# Designing a minibinder for a bacterial protein tyrosine phosphatase

The target is a bacterial protein tyrosine phosphatase.

Target sequence: MTKVLFVCMGNICRSPMAEGMFRKAIRDAGLDRHVEADSAGTHAYHVGSPPDPRAQQAISRRGADISQLRGRKVADEDFEHFDYILAMDGDNYSKLIQRAPAHHHGKIRRLLSFSRKYPNLDVVDPYYGGARGFEENLDMIEDAVQGLIRDISGDNQVKMRSGR

Starting binder sequence: GMSREELREWYRRQRLPYFDEEMDKLIAYLRAKERGEDASAAFREAEDFIYDFDEELELLREMVREGRSKEEIKEAFYRSVDKRPPRI

The two are predicted to dock like this:
């Protein structure tokens, strides 16, 4: 069982969208019995909240439903439990590194490091970006999720690329 | 879709029950510290807010020292958080 955690700041927009897109993609690939997914936030600002209504609308147009997800903060147990801990942006990454024990730092990567199209970008906070910001984030997430699945899917693939 | 104002109000409504509950814990911690009591258990209960709202913490500690009511302290906290740019 491969266990994947998606992490953003508040866990009500970017990381729920990444979780939703990933769950859909692993079902479509026939991998859903072999992969577990979750999401969490680096801060407690939105604990208990459903996802942002704009995020829910945008991802529903891509065939996923995140309406039942609720925000939570990353817990110390997450660093032991998950095989992949995937940050949406550089600030998320830095917060995870600061909190995680050093022997777990290798699990912590930027999500877009798995993207062929957008490897040097971040999934940025879309609050001020309007509907276009959510759609652009989903495009990047979708590509990265496919790259992540390719990394996971064969028993002969390395879960992390040499050097990123 | 929602206007910018409607969206900010939606966020306030979602976070208010959680913030209200967590502020009770934070105020209990700050009061224990001010009285010189063992605050170890109260710190663990309030830990997320202590770390995530450190900018507000000095204001809140001062209000506790002044003997302000729980309601006054929560109101000041909510006003301070509302001045921040929204982040998600």
């Amino acid at each position: 069982m491969t266990k994947v955690l998606f992490v953003c700041m508040g866990n009500i927009c970017r990381s729920p969208m990444a979780e939703g897109m990933f769950r859909k993609a692993i079902r479509d690939a026939g991998l859903d019995r072999h992969v577990e997914a979750d999401s969490a936030g680096t801060h407690a600002y939105h604990v208990g909240s459903p996802p942002d209504p704009r995020a829910q609308q945008a991802i529903s147009r891509r065939g996923a439903d995140i309406s039942q997800l609720r925000g939570r903060k990353v817990a110390d147990e997450d660093f032991e439990h998950f095989d992949y801990i995937l940050a949406m942006d550089g600030d998320n990454y830095s917060k995870l590194i600061q909190r995680a024990p050093a022997h777990h730092h290798g699990k912590i990567r930027r999500l877009l490091s798995f993207s062929r199209k957008y490897p040097n970008l971040d999934v940025v906070d879309p609050y001020y970006g309007g509907a276009r910001g959510f759609e652009e984030n989903l495009d990047m997430i979708e590509d990265a999720v496919q790259g992540l699945i390719r990394d996971i899917s064969g028993d002969n693939q390395v879960k992390m690329r040499s050097g990123r | 879709g929602m206007s910018r104002e409607e969206l900010r109000e939606w966020y306030r409504r979602q976070r208010l029950p959680y913030f209200d509950e967590e502020m009770d814990k934070l105020i209990a911690y700050l009061r224990a510290k001010e009285r010189g009591e063992d605050a170890s258990a109260a710190f663990r209960e309030a830990e997320d807010f202590i770390y995530d709202f450190d900018e507000e913490l000095e204001l809140l500690r001062e209000m506790v020292r002044e003997g302000r009511s729980k309601e006054e302290i929560k109101e000041a906290f909510y006003r301070s958080v509302d001045k921040r740019p929204p982040r998600i």

Every structure and binding effect described here is computed, and none has been measured.

## Y11F

Tyr11, in the binder's first helix, rests against the target's Ile12, His46 and Tyr127 and hydrogen-bonds to the target's Asp52. How is the Y11F mutant predicted to bind compared with the working design, which for now is the starting sequence?

It is predicted to bind more weakly, so the mutation is dropped. Phenylalanine touches all the same target residues but has no hydroxyl to offer Asp52. The missing hydrogen bond probably accounts for the loss.

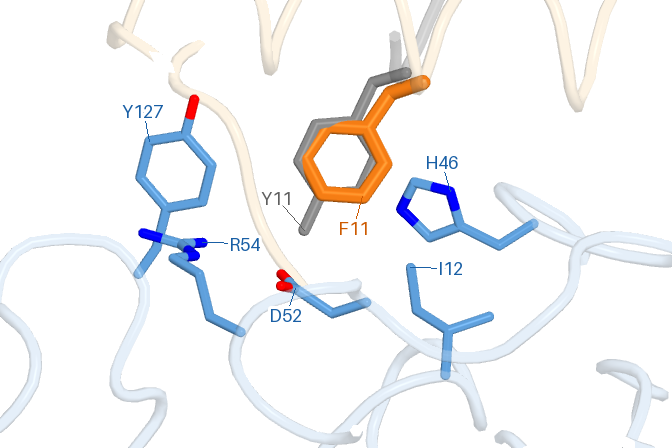
Y11F with the target's Ile12, His46, Asp52, Arg54 and Tyr127, showing the old side chain in gray, the new one in orange and target residues in blue. The close-ups each come from a single predicted structure, whose polar contacts are dashed; a bond that most other predictions lack is treated as absent in the text.

## Q14E

Gln14, also in the binder's first helix, lies against the target's Pro50. Is the Q14E mutant expected to be a poorer binder than the working design?

Yes, a much poorer one in the prediction, and Gln14 stays. Glutamate still meets Pro50, although the binder's Tyr18 loses touch with the target's Ala44. The two side chains are almost the same shape, which suggests that a negative charge is costly beside this nonpolar ring.

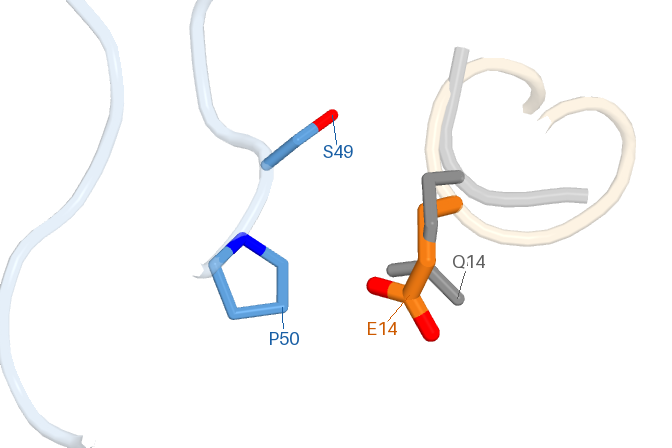
Q14E with the target's Ser49 and Pro50.

## Y18F

Farther along that helix, Tyr18 contacts the target's Ala44 and Val47. Does the modelled binder hold the target better with Y18F?

No, it is predicted to do worse, and the tyrosine is kept. The phenylalanine ring retains Val47 but trades Ala44 for the target's Gly48. The hydroxyl may help seat the ring next to Ala44.

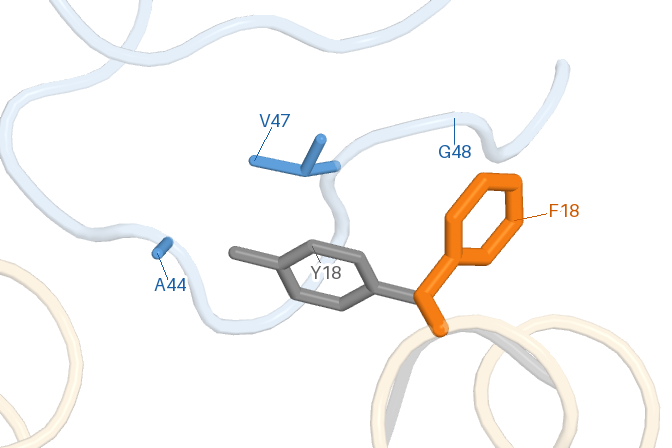
Y18F with the target's Ala44, Val47 and Gly48.

## Y11L

Y11L puts an aliphatic side chain where the binder's Tyr11 meets the target's Ile12, His46, Asp52 and Tyr127. In which direction should it shift the predicted affinity?

Sharply downward, so it is not carried forward. Leucine only grazes Ile12, His46 and Tyr127 and makes no bond to Asp52. The binder's Arg4 settles against the target's Tyr127, but that does not compensate. Phenylalanine costs less than leucine, so the ring's reach and flat surface seem to matter in addition to the hydroxyl.

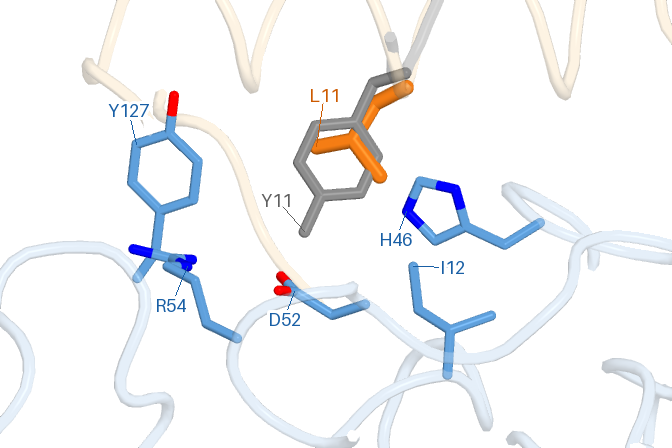
Y11L with the target's Ile12, His46, Asp52, Arg54 and Tyr127.

## P85F

Pro85, in the binder's C-terminal loop, just brushes the target's Tyr128. How does the computed binding of the P85F mutant compare with that of the working design?

The mutant is predicted to bind less tightly and is set aside. Phenylalanine finds the target's Tyr45, but the binder's Arg84 loses its hydrogen bond to that same residue. The new contact may displace a more useful one, and removing proline may also loosen the tail.

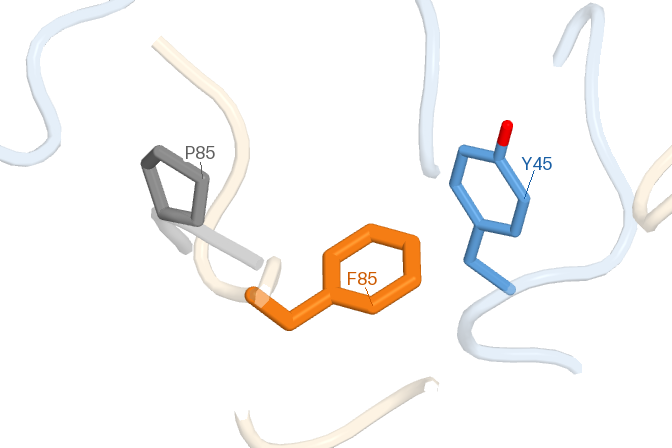
P85F with the target's Tyr45, the old binder superimposed on the new pose.

## R15K

Arg15, in the binder's first helix, makes only glancing contact with the target's Tyr45. Does R15K give a poorer predicted binder?

Yes, the computed binding is far weaker, and Arg15 remains. Lysine skims the target's Tyr45 and His46, while the binder's Tyr18 comes away from the target's Ala44. These small changes do not explain so large a loss. Since both residues are positive, arginine's length or flat guanidinium group may be what counts.

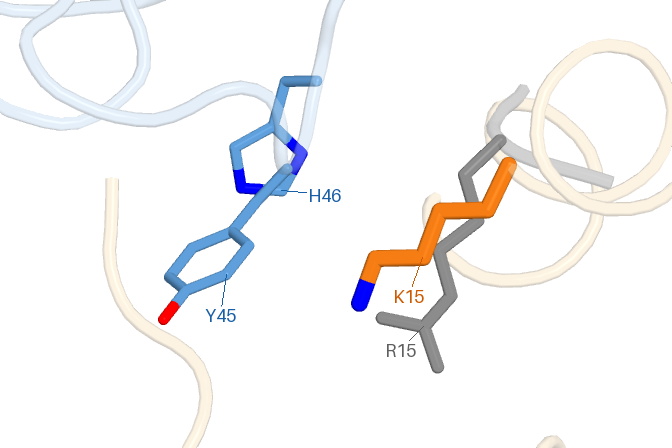
R15K with the target's Tyr45 and His46.

## D52L

The binder's own Asp52, in its second helix, contacts the target's His43, hydrogen-bonds to the backbone of Ala44 and forms a salt bridge with Lys73. Its backbone also hydrogen-bonds to the target's Tyr45. Is binding expected to improve with D52L?

No, it is predicted to be much worse, and the mutation is discarded. The mutant has no reliably modelled position on the target, so its contacts cannot be read. Leucine is close to aspartate in size but can make neither the side-chain hydrogen bond nor the salt bridge, which probably removes a polar anchor.

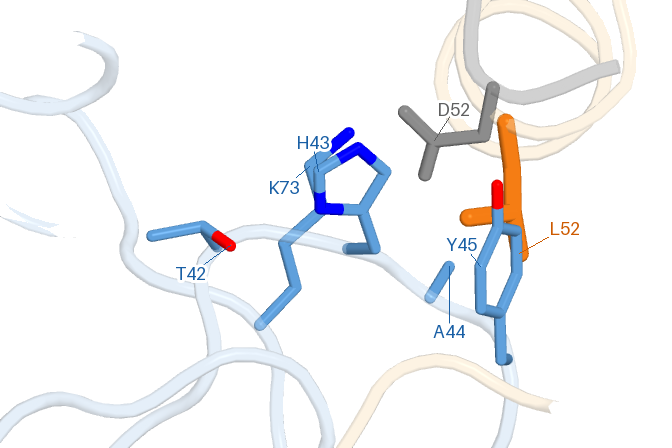
D52L with the target's Thr42, His43, Ala44, Tyr45 and Lys73, the mutant superimposed on the earlier design's pose.

## R4E

Near the start of the binder's first helix, Arg4 lightly touches the target's Tyr127. Which way does R4E move the predicted affinity?

Upward, and this mutant becomes the working design. Glutamate both lies against Tyr127 and hydrogen-bonds to it. A carboxylate is a good acceptor for a tyrosine hydroxyl, so the gain likely comes from turning a marginal contact into a specific one.

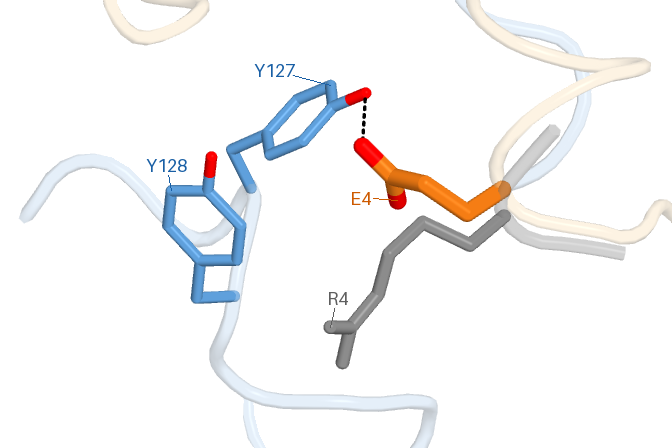
R4E with the target's Tyr127 and Tyr128.

## Y11R

With Glu4 in place, the binder's Tyr11 still sits among the target's Ile12, His46 and Tyr127 and bonds to the target's Asp52. How is the Y11R mutant expected to bind relative to the working design?

Far more weakly, by prediction, so Tyr11 stays. No dependable bound arrangement emerges for the mutant. Arginine could in principle pair with an aspartate, but it lacks the aromatic ring and would bring a positive charge near the target's Arg54. Together with phenylalanine and leucine, it suggests that this site favors both the ring and the hydroxyl of tyrosine.

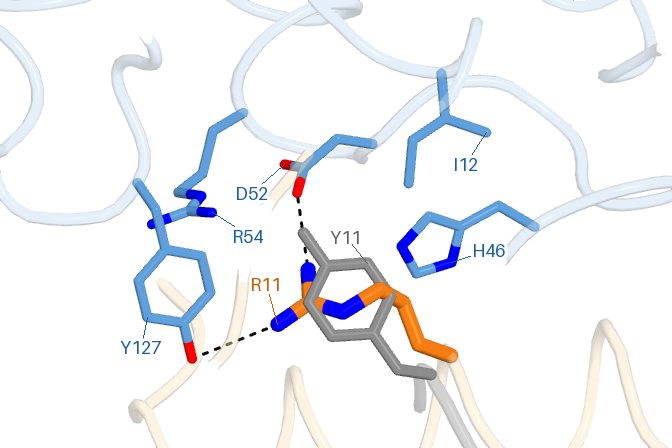
Y11R with the target's Ile12, His46, Asp52, Arg54 and Tyr127.

## D48I

Asp48, in the binder's second helix, forms a salt bridge with the target's Lys73. Is the D48I mutant a poorer binder in the model?

Yes, it is predicted to be considerably poorer and is left behind. Isoleucine gives up Lys73 and leans on the target's Ala44, which the binder's Tyr18 no longer reaches. The binder's Ile88 also picks up the target's His46. These added nonpolar contacts apparently cannot replace the charge pair.

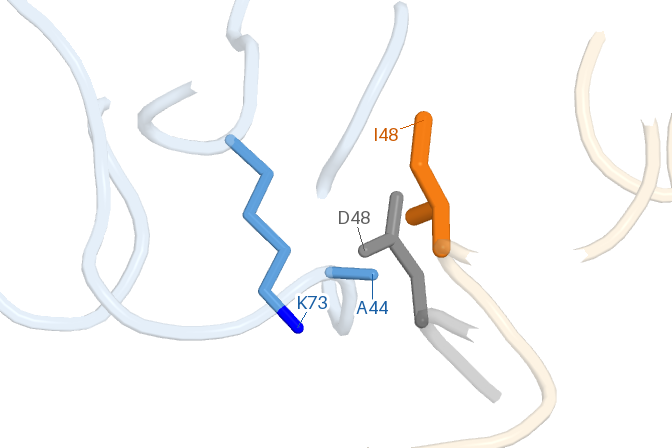
D48I with the target's Ala44 and Lys73.

## R15K with Glu4 present

In the working design, which now carries Glu4, the binder's Arg15 sits at the fringe of the target's Tyr45 and Ser49. Does R15K improve predicted binding in this setting?

No, computed binding is again far worse, and arginine is retained. Lysine now presses against the target's His46, as does the binder's Ile88, while the binder's Tyr18 once more loses the target's Ala44. The cause remains unclear, but the repeat suggests that arginine has a role its sparse contacts do not reveal.

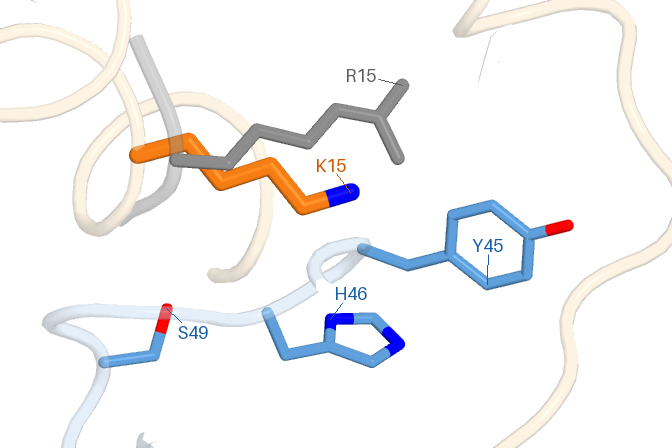
R15K with the target's Tyr45, His46 and Ser49.

## E21R

Glu21, in the binder's first helix, has no lasting contact with the target. In which direction is E21R expected to shift affinity?

The predicted affinity rises, and E21R joins R4E in the working design. Arginine makes no persistent target contact either, but other binder residues adjust. Tyr18 exchanges its packing against the target's Ala44 for a hydrogen bond to that residue's backbone, Asp48 gains contact with Ala44, and Tyr11 nestles against the target's Asp52. Meanwhile, the binder's Gln14 and Phe19 ease away from the target's Ser49 and Tyr45, respectively.

The benefit appears to be indirect, perhaps arising from a change in the binder's charge or in how its helices sit.

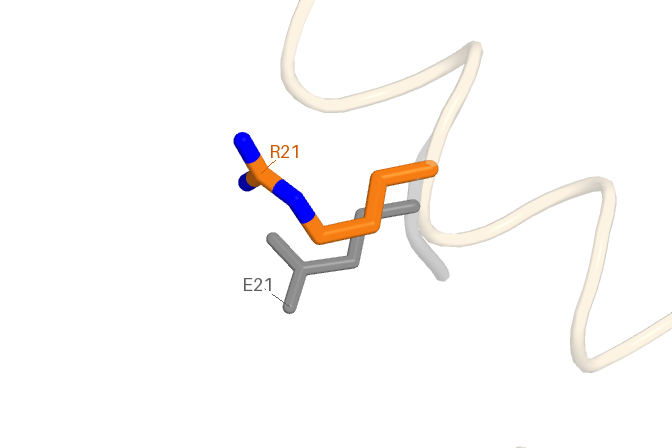
E21R, with no target residue near enough to be drawn.

## F53E

Phe53, in the loop after the binder's second helix, rests on the target's Tyr45. How does the F53E mutant compare with the working design in predicted binding?

It is expected to bind much more weakly, so Phe53 stays. Glutamate hardly reaches Tyr45, and the contacts that arrived with E21R disappear. A few others form, including one between the binder's Gln14 and the target's Ser49. A charged side chain is probably a poor substitute for an aromatic ring against this tyrosine.

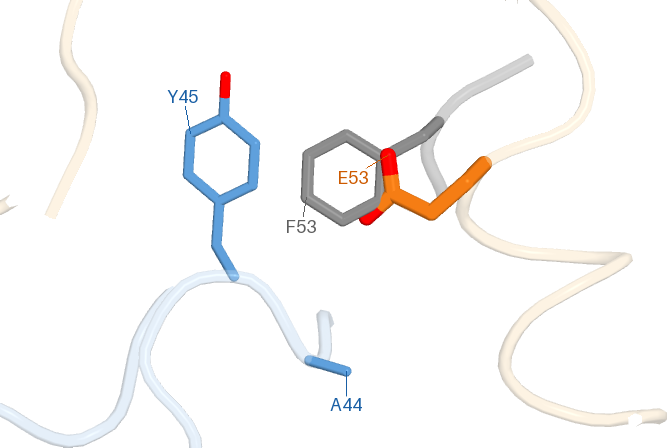
F53E with the target's Ala44 and Tyr45.

## F19M

Phe19, in the binder's first helix, now only skirts the target's Tyr45. Does F19M make for a poorer binder in the prediction?

Yes, predicted binding is far poorer, and the mutation is not kept. Methionine's contact is just as faint. The binder's Asp52 and Arg84 gain contacts with Tyr45, but those that came with E21R are lost. Direct contact does not account for the drop, and the rigid ring may instead support the binder's shape.

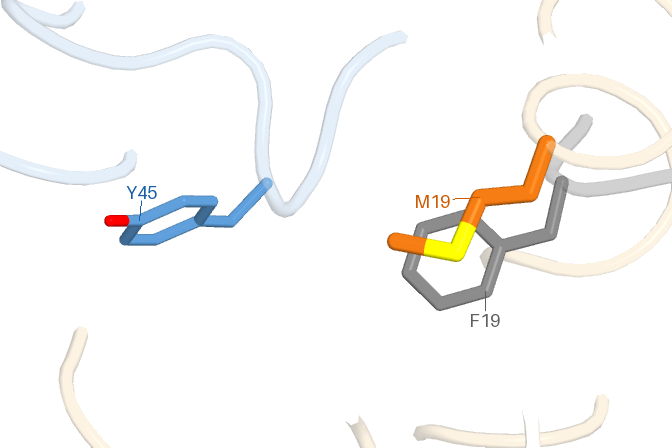
F19M with the target's Tyr45.

## Q14N

Q14N shortens the binder's Gln14, which lies against the target's Pro50, while preserving its amide. Is the target predicted to be bound better?

No, modelled binding is worse, and the working design is unchanged. Asparagine touches both Ser49 and Pro50 on the target, and the binder's Tyr11 gains a hydrogen bond to the target's Arg54. However, the contacts gained with E21R vanish again. Considering the larger penalty for glutamate, this position seems to prefer a neutral side chain of glutamine's length.

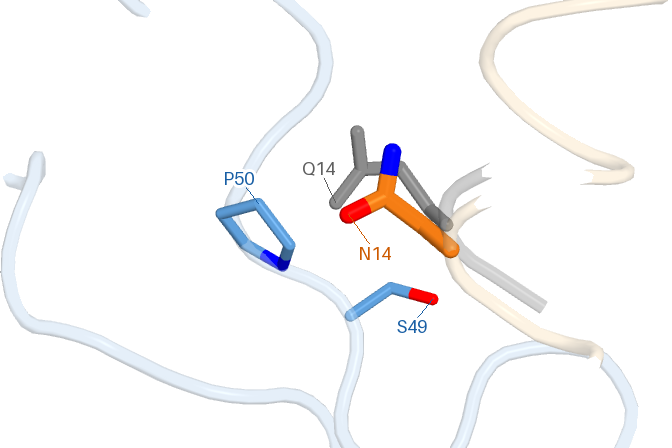
Q14N with the target's Ser49 and Pro50.

## What this target wants from a binder

The best design carries R4E and E21R. It is predicted to bind far better than the starting binder, with a confidently modelled interface.

Final binder sequence: GMSEEELREWYRRQRLPYFDREMDKLIAYLRAKERGEDASAAFREAEDFIYDFDEELELLREMVREGRSKEEIKEAFYRSVDKRPPRI

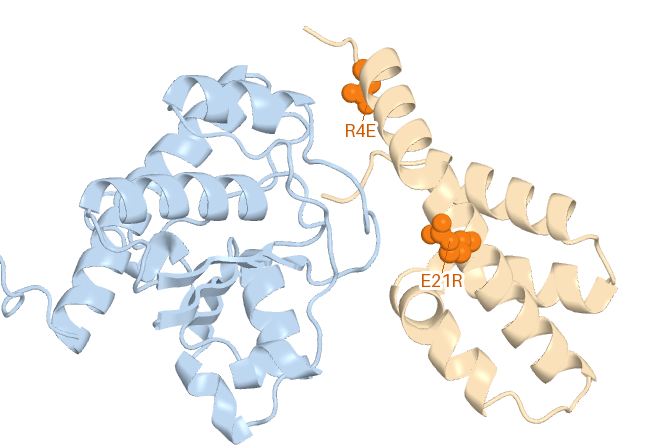
The whole final complex, with the target in pale blue, the binder in pale orange and the side chains that differ from the start as orange spheres.

Along the binder's first helix, the predictions favor glutamate at position 4 to hydrogen-bond with the target's Tyr127, and glutamine at 14 against the target's Pro50. They favor tyrosines at 11 and 18, whose rings cover the target's Ile12 and His46, and Val47, respectively, and whose hydroxyls can reach its Asp52 and the backbone of Ala44.

Around the second helix, they favor aspartates at binder positions 48 and 52, both paired with the target's Lys73, and phenylalanine at 53 against the target's Tyr45. The binder's Met2, Leu7, Trp10 and tail residues Pro86 to Ile88 also carry the modelled interface, although their preferences are untested.

The predictions disfavor hydrophobic replacements for the two aspartates, negative charge at binder positions 14 and 53, and phenylalanine in place of Pro85. They also favor the binder's Arg15, Phe19 and Arg21, which touch the target little or not at all, so sparse contact is no reason to assume that a residue can be swapped freely.